# A nanobody against a Bradyrhizobium phosphatase-domain protein

An aspartate beside a hydrophobic patch marks this largely helical site on a tyrosine specific protein phosphatases domain-containing protein from an unclassified Bradyrhizobium. The binder is a nanobody, numbered sequentially along its chain rather than by an antibody scheme. All complexes here are models, and the outcomes drawn from them are predictions, not measurements.

Target sequence: MRERWAAGQLTADHALELMRESYRNYIRRQTPRFRALFDHLTGDHAPLVIHCTAGKDRTGVACALVLVALDVDDDIIMEDYLLTNQYFRRDAAAHPELPRDVLEAIGTVQASFLAAALDTIRQDYGDLEAYLRDGLGVDGAAREALKQRYLTG

Starting nanobody: EVQLVESGGGLVQAGGFLRLSCELRGSTFDYPSVAWFRQAPGKEREFVAGMGIRTKYAEFVKGRFTISRDNAKSTVYLQMSSLKPEDTAIYFCARSPGFKNLRRPESYEYWGRGTQVTVSS

This is the structural model for those sequences.
């Protein structure tokens, strides 16, 4: 989540790298939350509409992981993730002390942020399939159940 | 001006190891789709490994090569092990801002000049 910045020399590049580190930490520290989401999705009778525009960073990663589990193509997953930039609004007036390029860095989602999470998954689990299975508890049966529930044929 | 600079190629004995590197220079824009292709004399350029949302490998290199990247250094790697004489080729790195079909050369906007890998028997 957003951190209060100390006064000083904060560049857009530094802010971008802080965002990438936050995404790495979503995987390393918040995988149990993603696991709980997937447990809910496989145990709920009613379909859940997943929409990354309701949140920004952690929600965007969660949505991307659901789409991976549903075997959605990579370009569609990235397009969905980046749609957040059309719907997410940041109140720049709340942080008048920050340079504009820094506010844009922390107020948008970017492909490299999602890539940082995905790289962490590969580093810690080997690949996305292993992460779904071992980190999120999503086996083949659970994946088929998700596809039946959320994909229209 | 965007440049991809490959390094790490060379001559190695069969069964050996090499680590190829590819640094992106001249742009602050991140190009998250990355891949390695190779071209042997008289053959078509062929996909080796790629990284978008998912990581993909050509069937012939499965298990022997690993693609990875260090976004802080804007560098992509190909760790090659158990090298065979048929791996002899010029290896090219490629990058794209999009997440299209990783196996197709047409998906990539920027290409390096290539680095030679020669595996002797």
């Amino acid at each position: 989540m957003r951190e209060r910045w100390a006064a000083g020399q904060l560049t857009a590049d530094h802010a971008l790298e802080l965002m990438r580190e936050s995404y790495r930490n979503y995987i390393r520290r918040q995988t149990p939350r993603f696991r709980a989401l997937f447990d809910h999705l496989t145990g709920d009778h009613a379909p859940l509409v997943i929409h990354c525009t309701a949140g920004k960073d952690r929600t965007g990663v969660a949505c991307a992981l659901v789409l991976v589990a549903l075997d959605v193509d990579d370009d569609i997953i990235m397009e969905d993730y980046l749609l957040t930039n059309q719907y997410f609004r940041r109140d720049a007036a709340a942080h008048p002390e920050l340079p504009r390029d820094v506010l844009e860095a922390i107020g948008t989602v970017q492909a490299s942020f999602l890539a940082a999470a995905l790289d962490t998954i590969r580093q810690d689990y080997g690949d996305l399939e292993a992460y779904l299975r071992d980190g999120l508890g999503v086996d083949g049966a659970a994946r088929e159940a998700l596809k039946q529930r959320y994909l229209t044929g | 001006e965007v440049q991809l600079v490959e390094s790490g190629g060379g001559l190695v004995q069969a069964g050996g190891f090499l680590r190829l590197s590819c640094e992106l220079r001249g742009s602050t824009f991140d190009y998250p789709s990355v891949a390695w292709f190779r071209q042997a004399p008289g053959k078509e350029r062929e996909f080796v490994a790629g990284m978008g949302i998912r990581t993909k490998y050509a069937e012939f290199v499965k298990g022997r090569f690993t693609i990875s990247r260090d976004n802080a250094k804007s560098t992509v790697y190909l760790q090659m092990s158990s090298l065979k004489p048929e791996d002899t080729a010029i290896y090219f790195c490629a990058r794209s801002p999009g997440f299209k079909n990783l196996r197709r050369p047409e998906s990539y906007e920027y290409w390096g000049r290539g680095t030679q890998v020669t595996v002797s028997s």

The aspartate is the target's D74. In the binder's CDR2, R54 forms a salt bridge with it, and the backbones of I53 and R54 hydrogen-bond to it. I53 also rests against target I77, M78 and L118, while F99 of CDR3 lies on M78 and A111.

All mutations are in the binder. Each variant is built on and compared with the baseline, the best design so far.

## CDR2 and its flanking loops

R54I+F99W sends computed binding sharply down. In the baseline, R54 supplements its salt bridge with hydrogen bonds to the target backbone at V68 and V72, none of which an isoleucine side chain can supply. Tryptophan may also be too bulky beside target M78, but the variant yields no reliable complex, and neither mutation can be singled out.

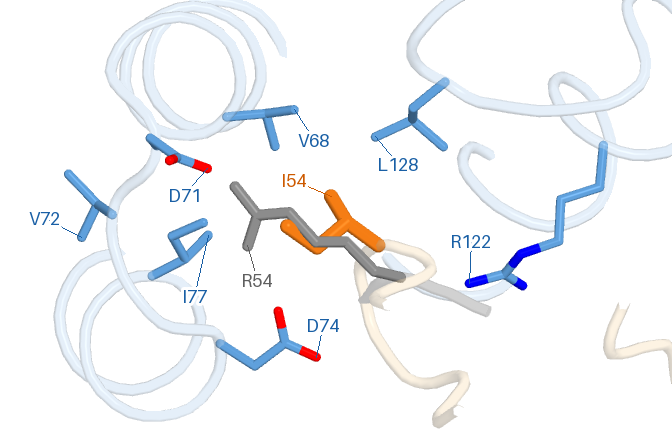
R54I near target V68, V72 and D74, with the old side chain gray, the new one orange and target residues blue. These views use one predicted model apiece and draw its polar contacts as dashes; a bond that most other predictions lack is treated as absent in the text.

P32R+T55V is predicted to be tolerated, with no gain. P32 in CDR1 gives up its packing against target A111, and T55 in CDR2 its glancing contact with R122. Neither replacement engages the target steadily, which suggests that the lost contacts contribute little.

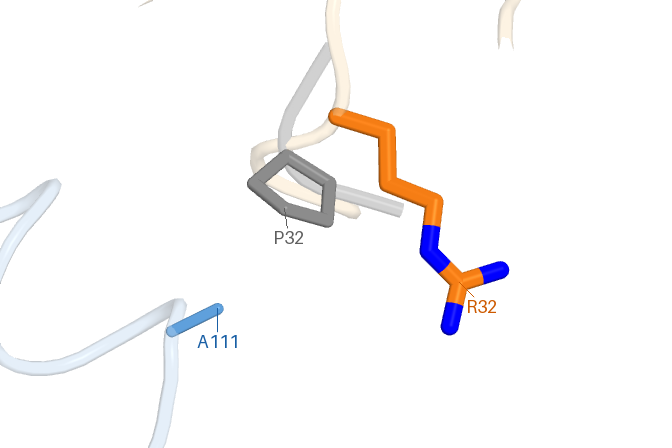
P32R beside target A111.

I53V+F99I leaves computed binding about level. The shorter V53 loses target M78 but keeps D74, I77, L118 and the backbone hydrogen bonds. I99 stays on M78 and exchanges A111 for D74. Smaller hydrophobic residues seem adequate in this setting.

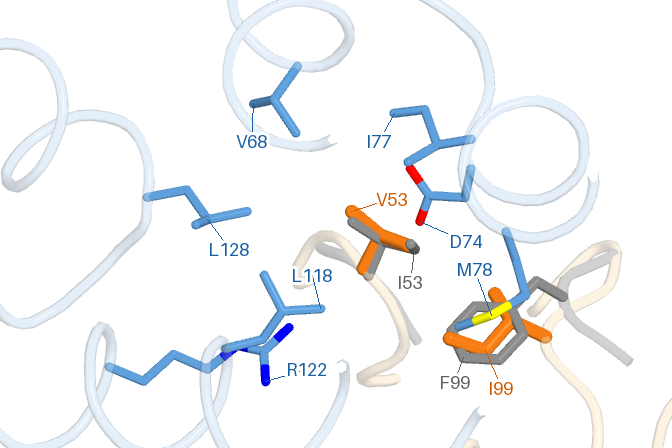
I53V+F99I among target D74, I77, M78 and L118.

I53M+F99N underperforms in silico. No dependable binding geometry emerges, so the cause is uncertain. Polar asparagine is plausibly a poor substitute for a ring lying on target M78 and A111, and flexible methionine may fit less snugly than branched isoleucine.

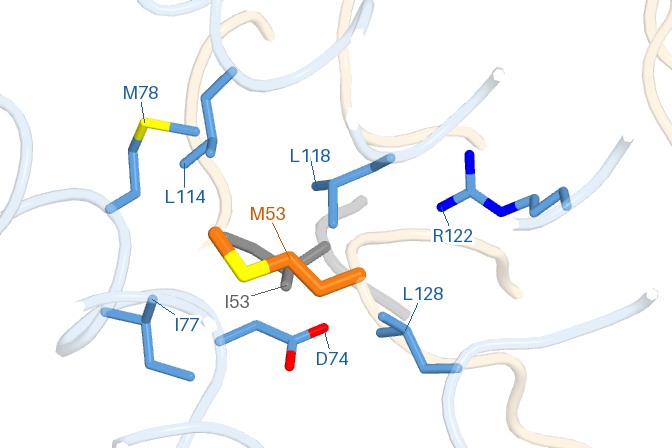
I53M with target I77, M78, L114 and L118.

T55W+F99L is neutral in the calculation, so the starting design remains the baseline. W55 spreads over target L118, R122, D127 and L128, L99 meets D75 and M78, and binder Y31 gains A111 and A115. However, the backbones of G52 and I53 lose their hydrogen bonds to target R122, which may cancel the benefit of the added packing.

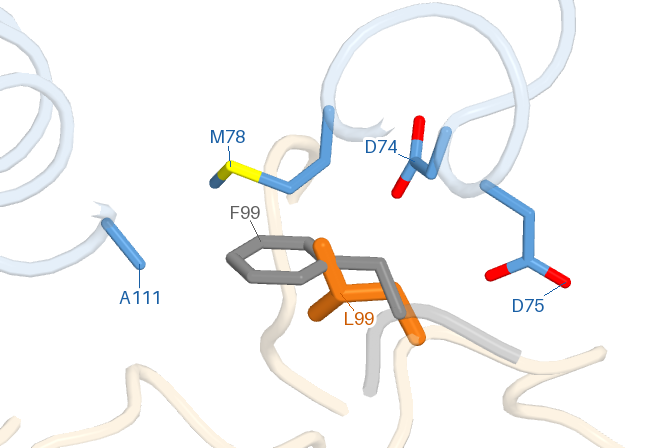
F99L near target D74, D75, M78 and A111.

R54Q+P97S outperforms in silico and becomes the baseline. Glutamine replaces the salt bridge to target D74 with a hydrogen bond. It keeps the bond to the V72 backbone and the packing on V68, though not the bond to V68. In CDR3, S97 grazes target A111 where proline had no stable contact, and F99 gains L114. Either a neater polar fit at 54 or a loop freed from proline could be responsible.

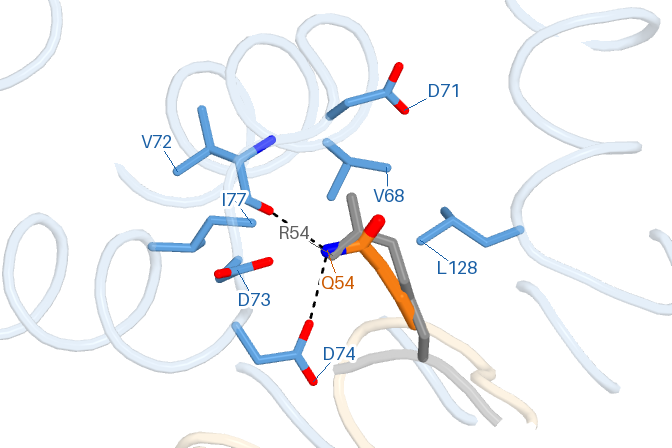
R54Q beside target V68, V72 and D74.

## The hydrophobic patch and its rim

I53H+F99H is strongly disfavored by the calculation. In the new baseline, I53 contacts target D74, I77, L114 and L118, while F99 covers M78, A111, L114, A115 and L118. With histidine at both positions the binder cannot be placed reliably, probably because polar rings suit this mostly nonpolar surface poorly.

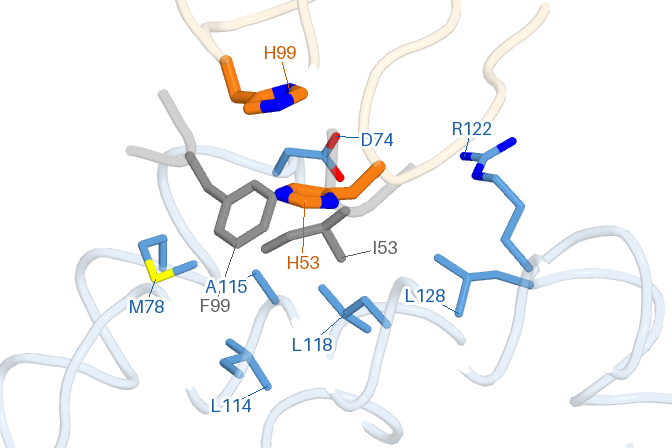
I53H+F99H facing target M78, L114, A115 and L118.

With I53N+L102F, computed binding falls steeply. Asparagine puts an amide where isoleucine meets the target's hydrophobic side chains, and phenylalanine enlarges a CDR3 residue that leans on target D74. Either could explain why no convincing complex forms.

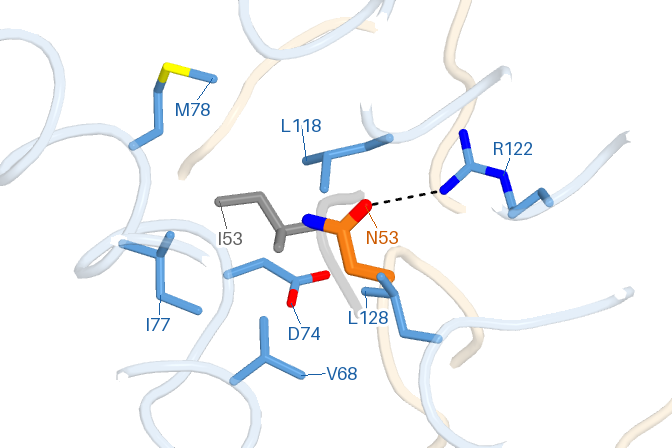
I53N near target D74, I77 and L118.

I53S+S97A is predicted to be severely damaging, and again the model finds no trustworthy arrangement. Since S97 only brushes target A111, the likelier cause is at 53, where a small, polar serine could hardly replace the packing against I77, L114 and L118.

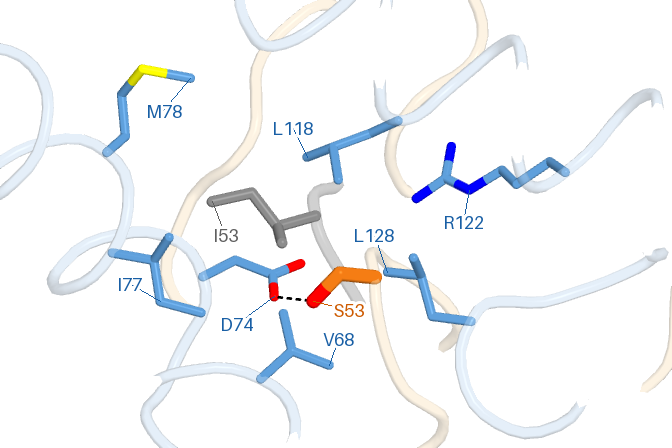
I53S with target D74, I77 and L118.

G52F+I53V underperforms badly in silico. G52 normally hydrogen-bonds to target R122 through its backbone, and such a close approach may leave no room for a ring. Valine at 53 is tolerated in the earlier background, which casts suspicion on G52F, but there is no secure model to check this against.

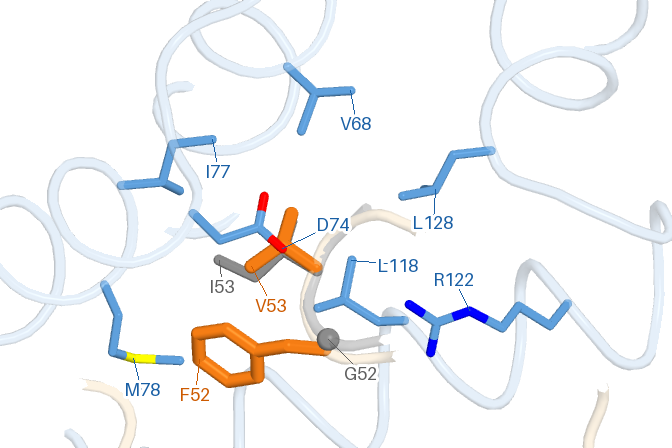
G52F+I53V near target D74, L118 and R122.

F99M+L102Y is expected to hurt. M99 touches only target D74, leaving the patch that phenylalanine covers, and Y102 loses leucine's contact with D74. Binder Y31 picks up target A115, L118 and a hydrogen bond to R122, apparently too little to compensate.

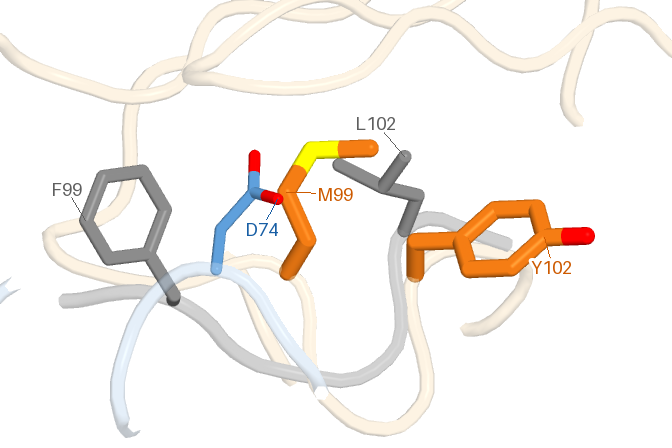
F99M+L102Y around target D74, with the old binder laid onto the new pose.

Computed binding goes down with Q54G+S97D. Glycine retains the backbone hydrogen bond to target D74 but loses glutamine's side-chain contacts with V68, V72 and D74. D97 makes no lasting contact, and F99 slips off target L114. The result fits a need for a hydrogen-bonding side chain at 54, although adding a carboxylate near this acidic site may also matter.

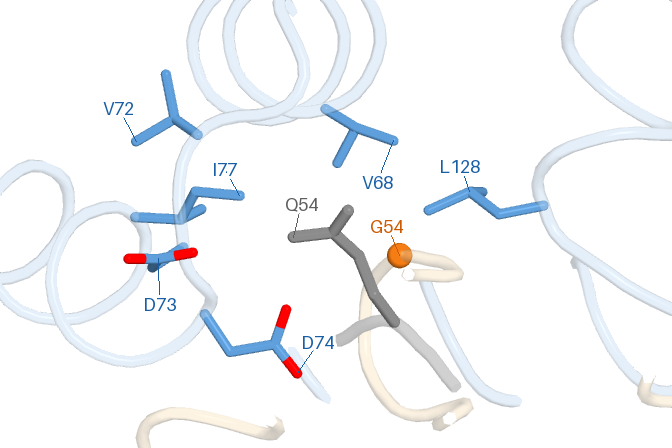
Q54G beside target V68, V72 and D74.

D30Y+G52E is heavily disfavored by the calculation. Y30 removes a like-charge approach to target D119 and just skims S112, but E52 brings a new negative charge against D74, while keeping its backbone bond to R122. The binder shifts, and F99 loses target L114, A115 and L118. Repulsion and crowding at 52 are plausible causes.

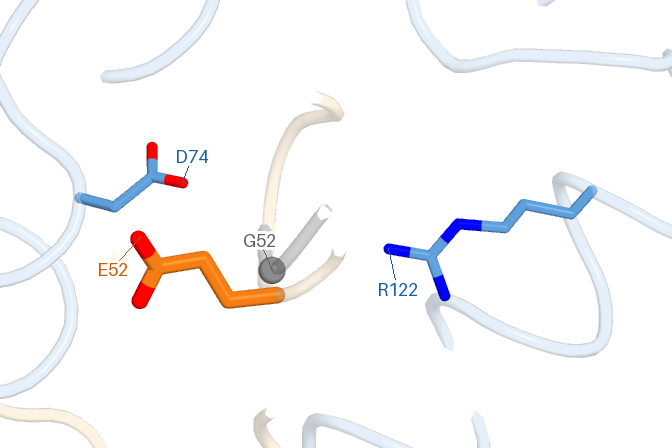
G52E with target D74 and R122.

I53V+K100H brings a large drop in computed binding. No reliable complex is found, and the baseline contacts do not readily explain why, since K100 only grazes target D74 and D75. Valine may be less acceptable at 53 in this background, or histidine may disturb CDR3.

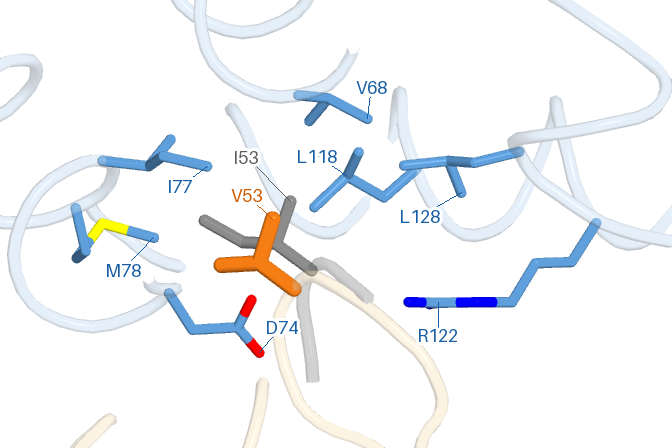
I53V among target D74, I77, M78 and L118.

I53M+L102I is predicted to be damaging. M53 keeps the backbone bond to target D74 but trades L114 for M78, and I102 nearly loses touch with D74. F99 also leaves target L114, and framework N71 loses its hydrogen bond to D119. Both mutations preserve hydrophobicity, so shape appears to matter too.

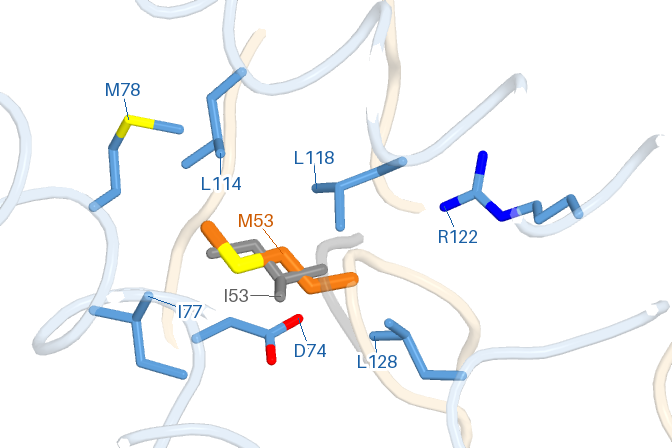
I53M against target I77, M78, L114 and L118.

## CDR1 and CDR3's contact with the acidic edge

V34T+K100G is favored by the calculation, and both mutations join the baseline. Position 34 has no steady target contact before or after, and G100, like the lysine, only skims target D74 and D75. The contacts do not explain the gain, though an effect on loop conformation is possible.

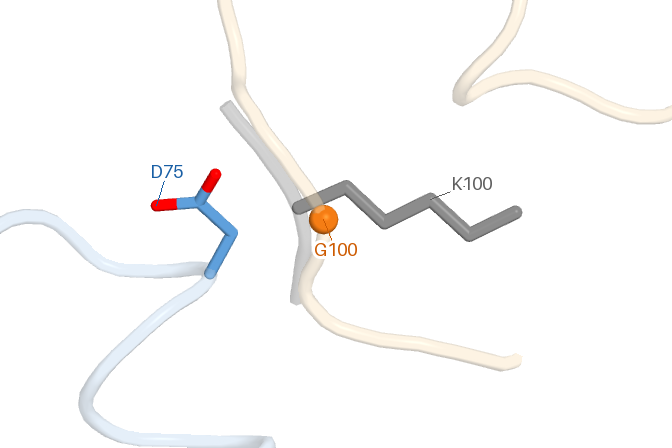
K100G beside target D75.

F29S+N101H sends computed binding up and is carried forward. Where N101 rests on target D75 alone, H101 reaches D73 as well. S29 drops phenylalanine's faint contacts with target R20, R24 and S112. Broader coverage of the acidic edge is a reasonable explanation, but the CDR1 change may share the credit.

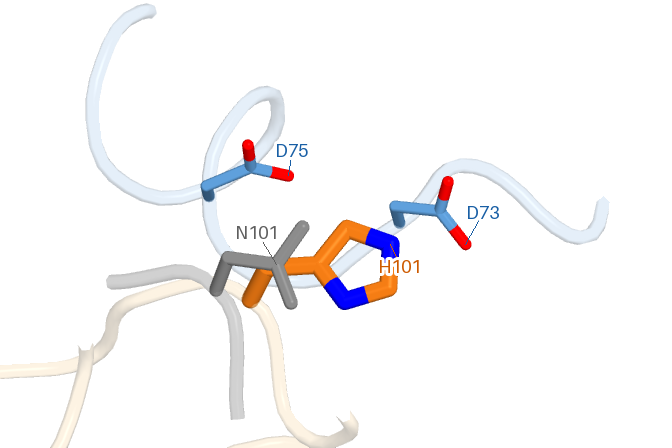
N101H with target D73 and D75.

## The whole interface

The best design overall carries F29S+V34T+R54Q+P97S+K100G+N101H and far outperforms the starting nanobody in silico.

Final sequence: EVQLVESGGGLVQAGGFLRLSCELRGSTSDYPSTAWFRQAPGKEREFVAGMGIQTKYAEFVKGRFTISRDNAKSTVYLQMSSLKPEDTAIYFCARSSGFGHLRRPESYEYWGRGTQVTVSS

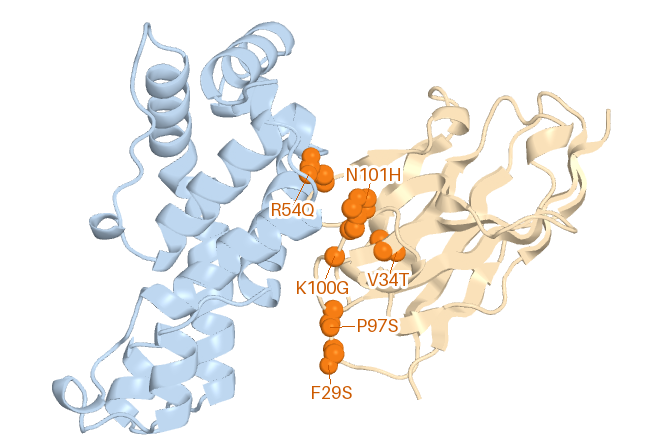
The final complex, with the target pale blue, the binder pale orange and side chains that differ from the start as orange spheres.

The predictions favor a binder that holds target D74 with the CDR2 backbone while covering the neighboring hydrophobic patch. They prefer glycine at 52 next to target R122, isoleucine at 53 against I77, L114 and L118, and a hydrogen-bonding side chain at 54, where glutamine serves without a salt bridge. F99 covers target M78, A115 and L118, although isoleucine and leucine are tolerated there in variants of the starting design. Around this core, H101 meets target D73 and D75, L102 leans on D74, and N71 hydrogen-bonds to D119. S29, T34, S97 and G100 belong to favored pairs, but their individual contributions, like those of Q54 and H101, are unresolved.

The calculation disfavors variants with polar residues at 53 or 99, methionine at either, a bulky or acidic residue at 52, isoleucine or glycine at 54, or a replacement for leucine at 102. Even valine at 53 is a risk, tolerated in one combination and strongly disfavored in the others.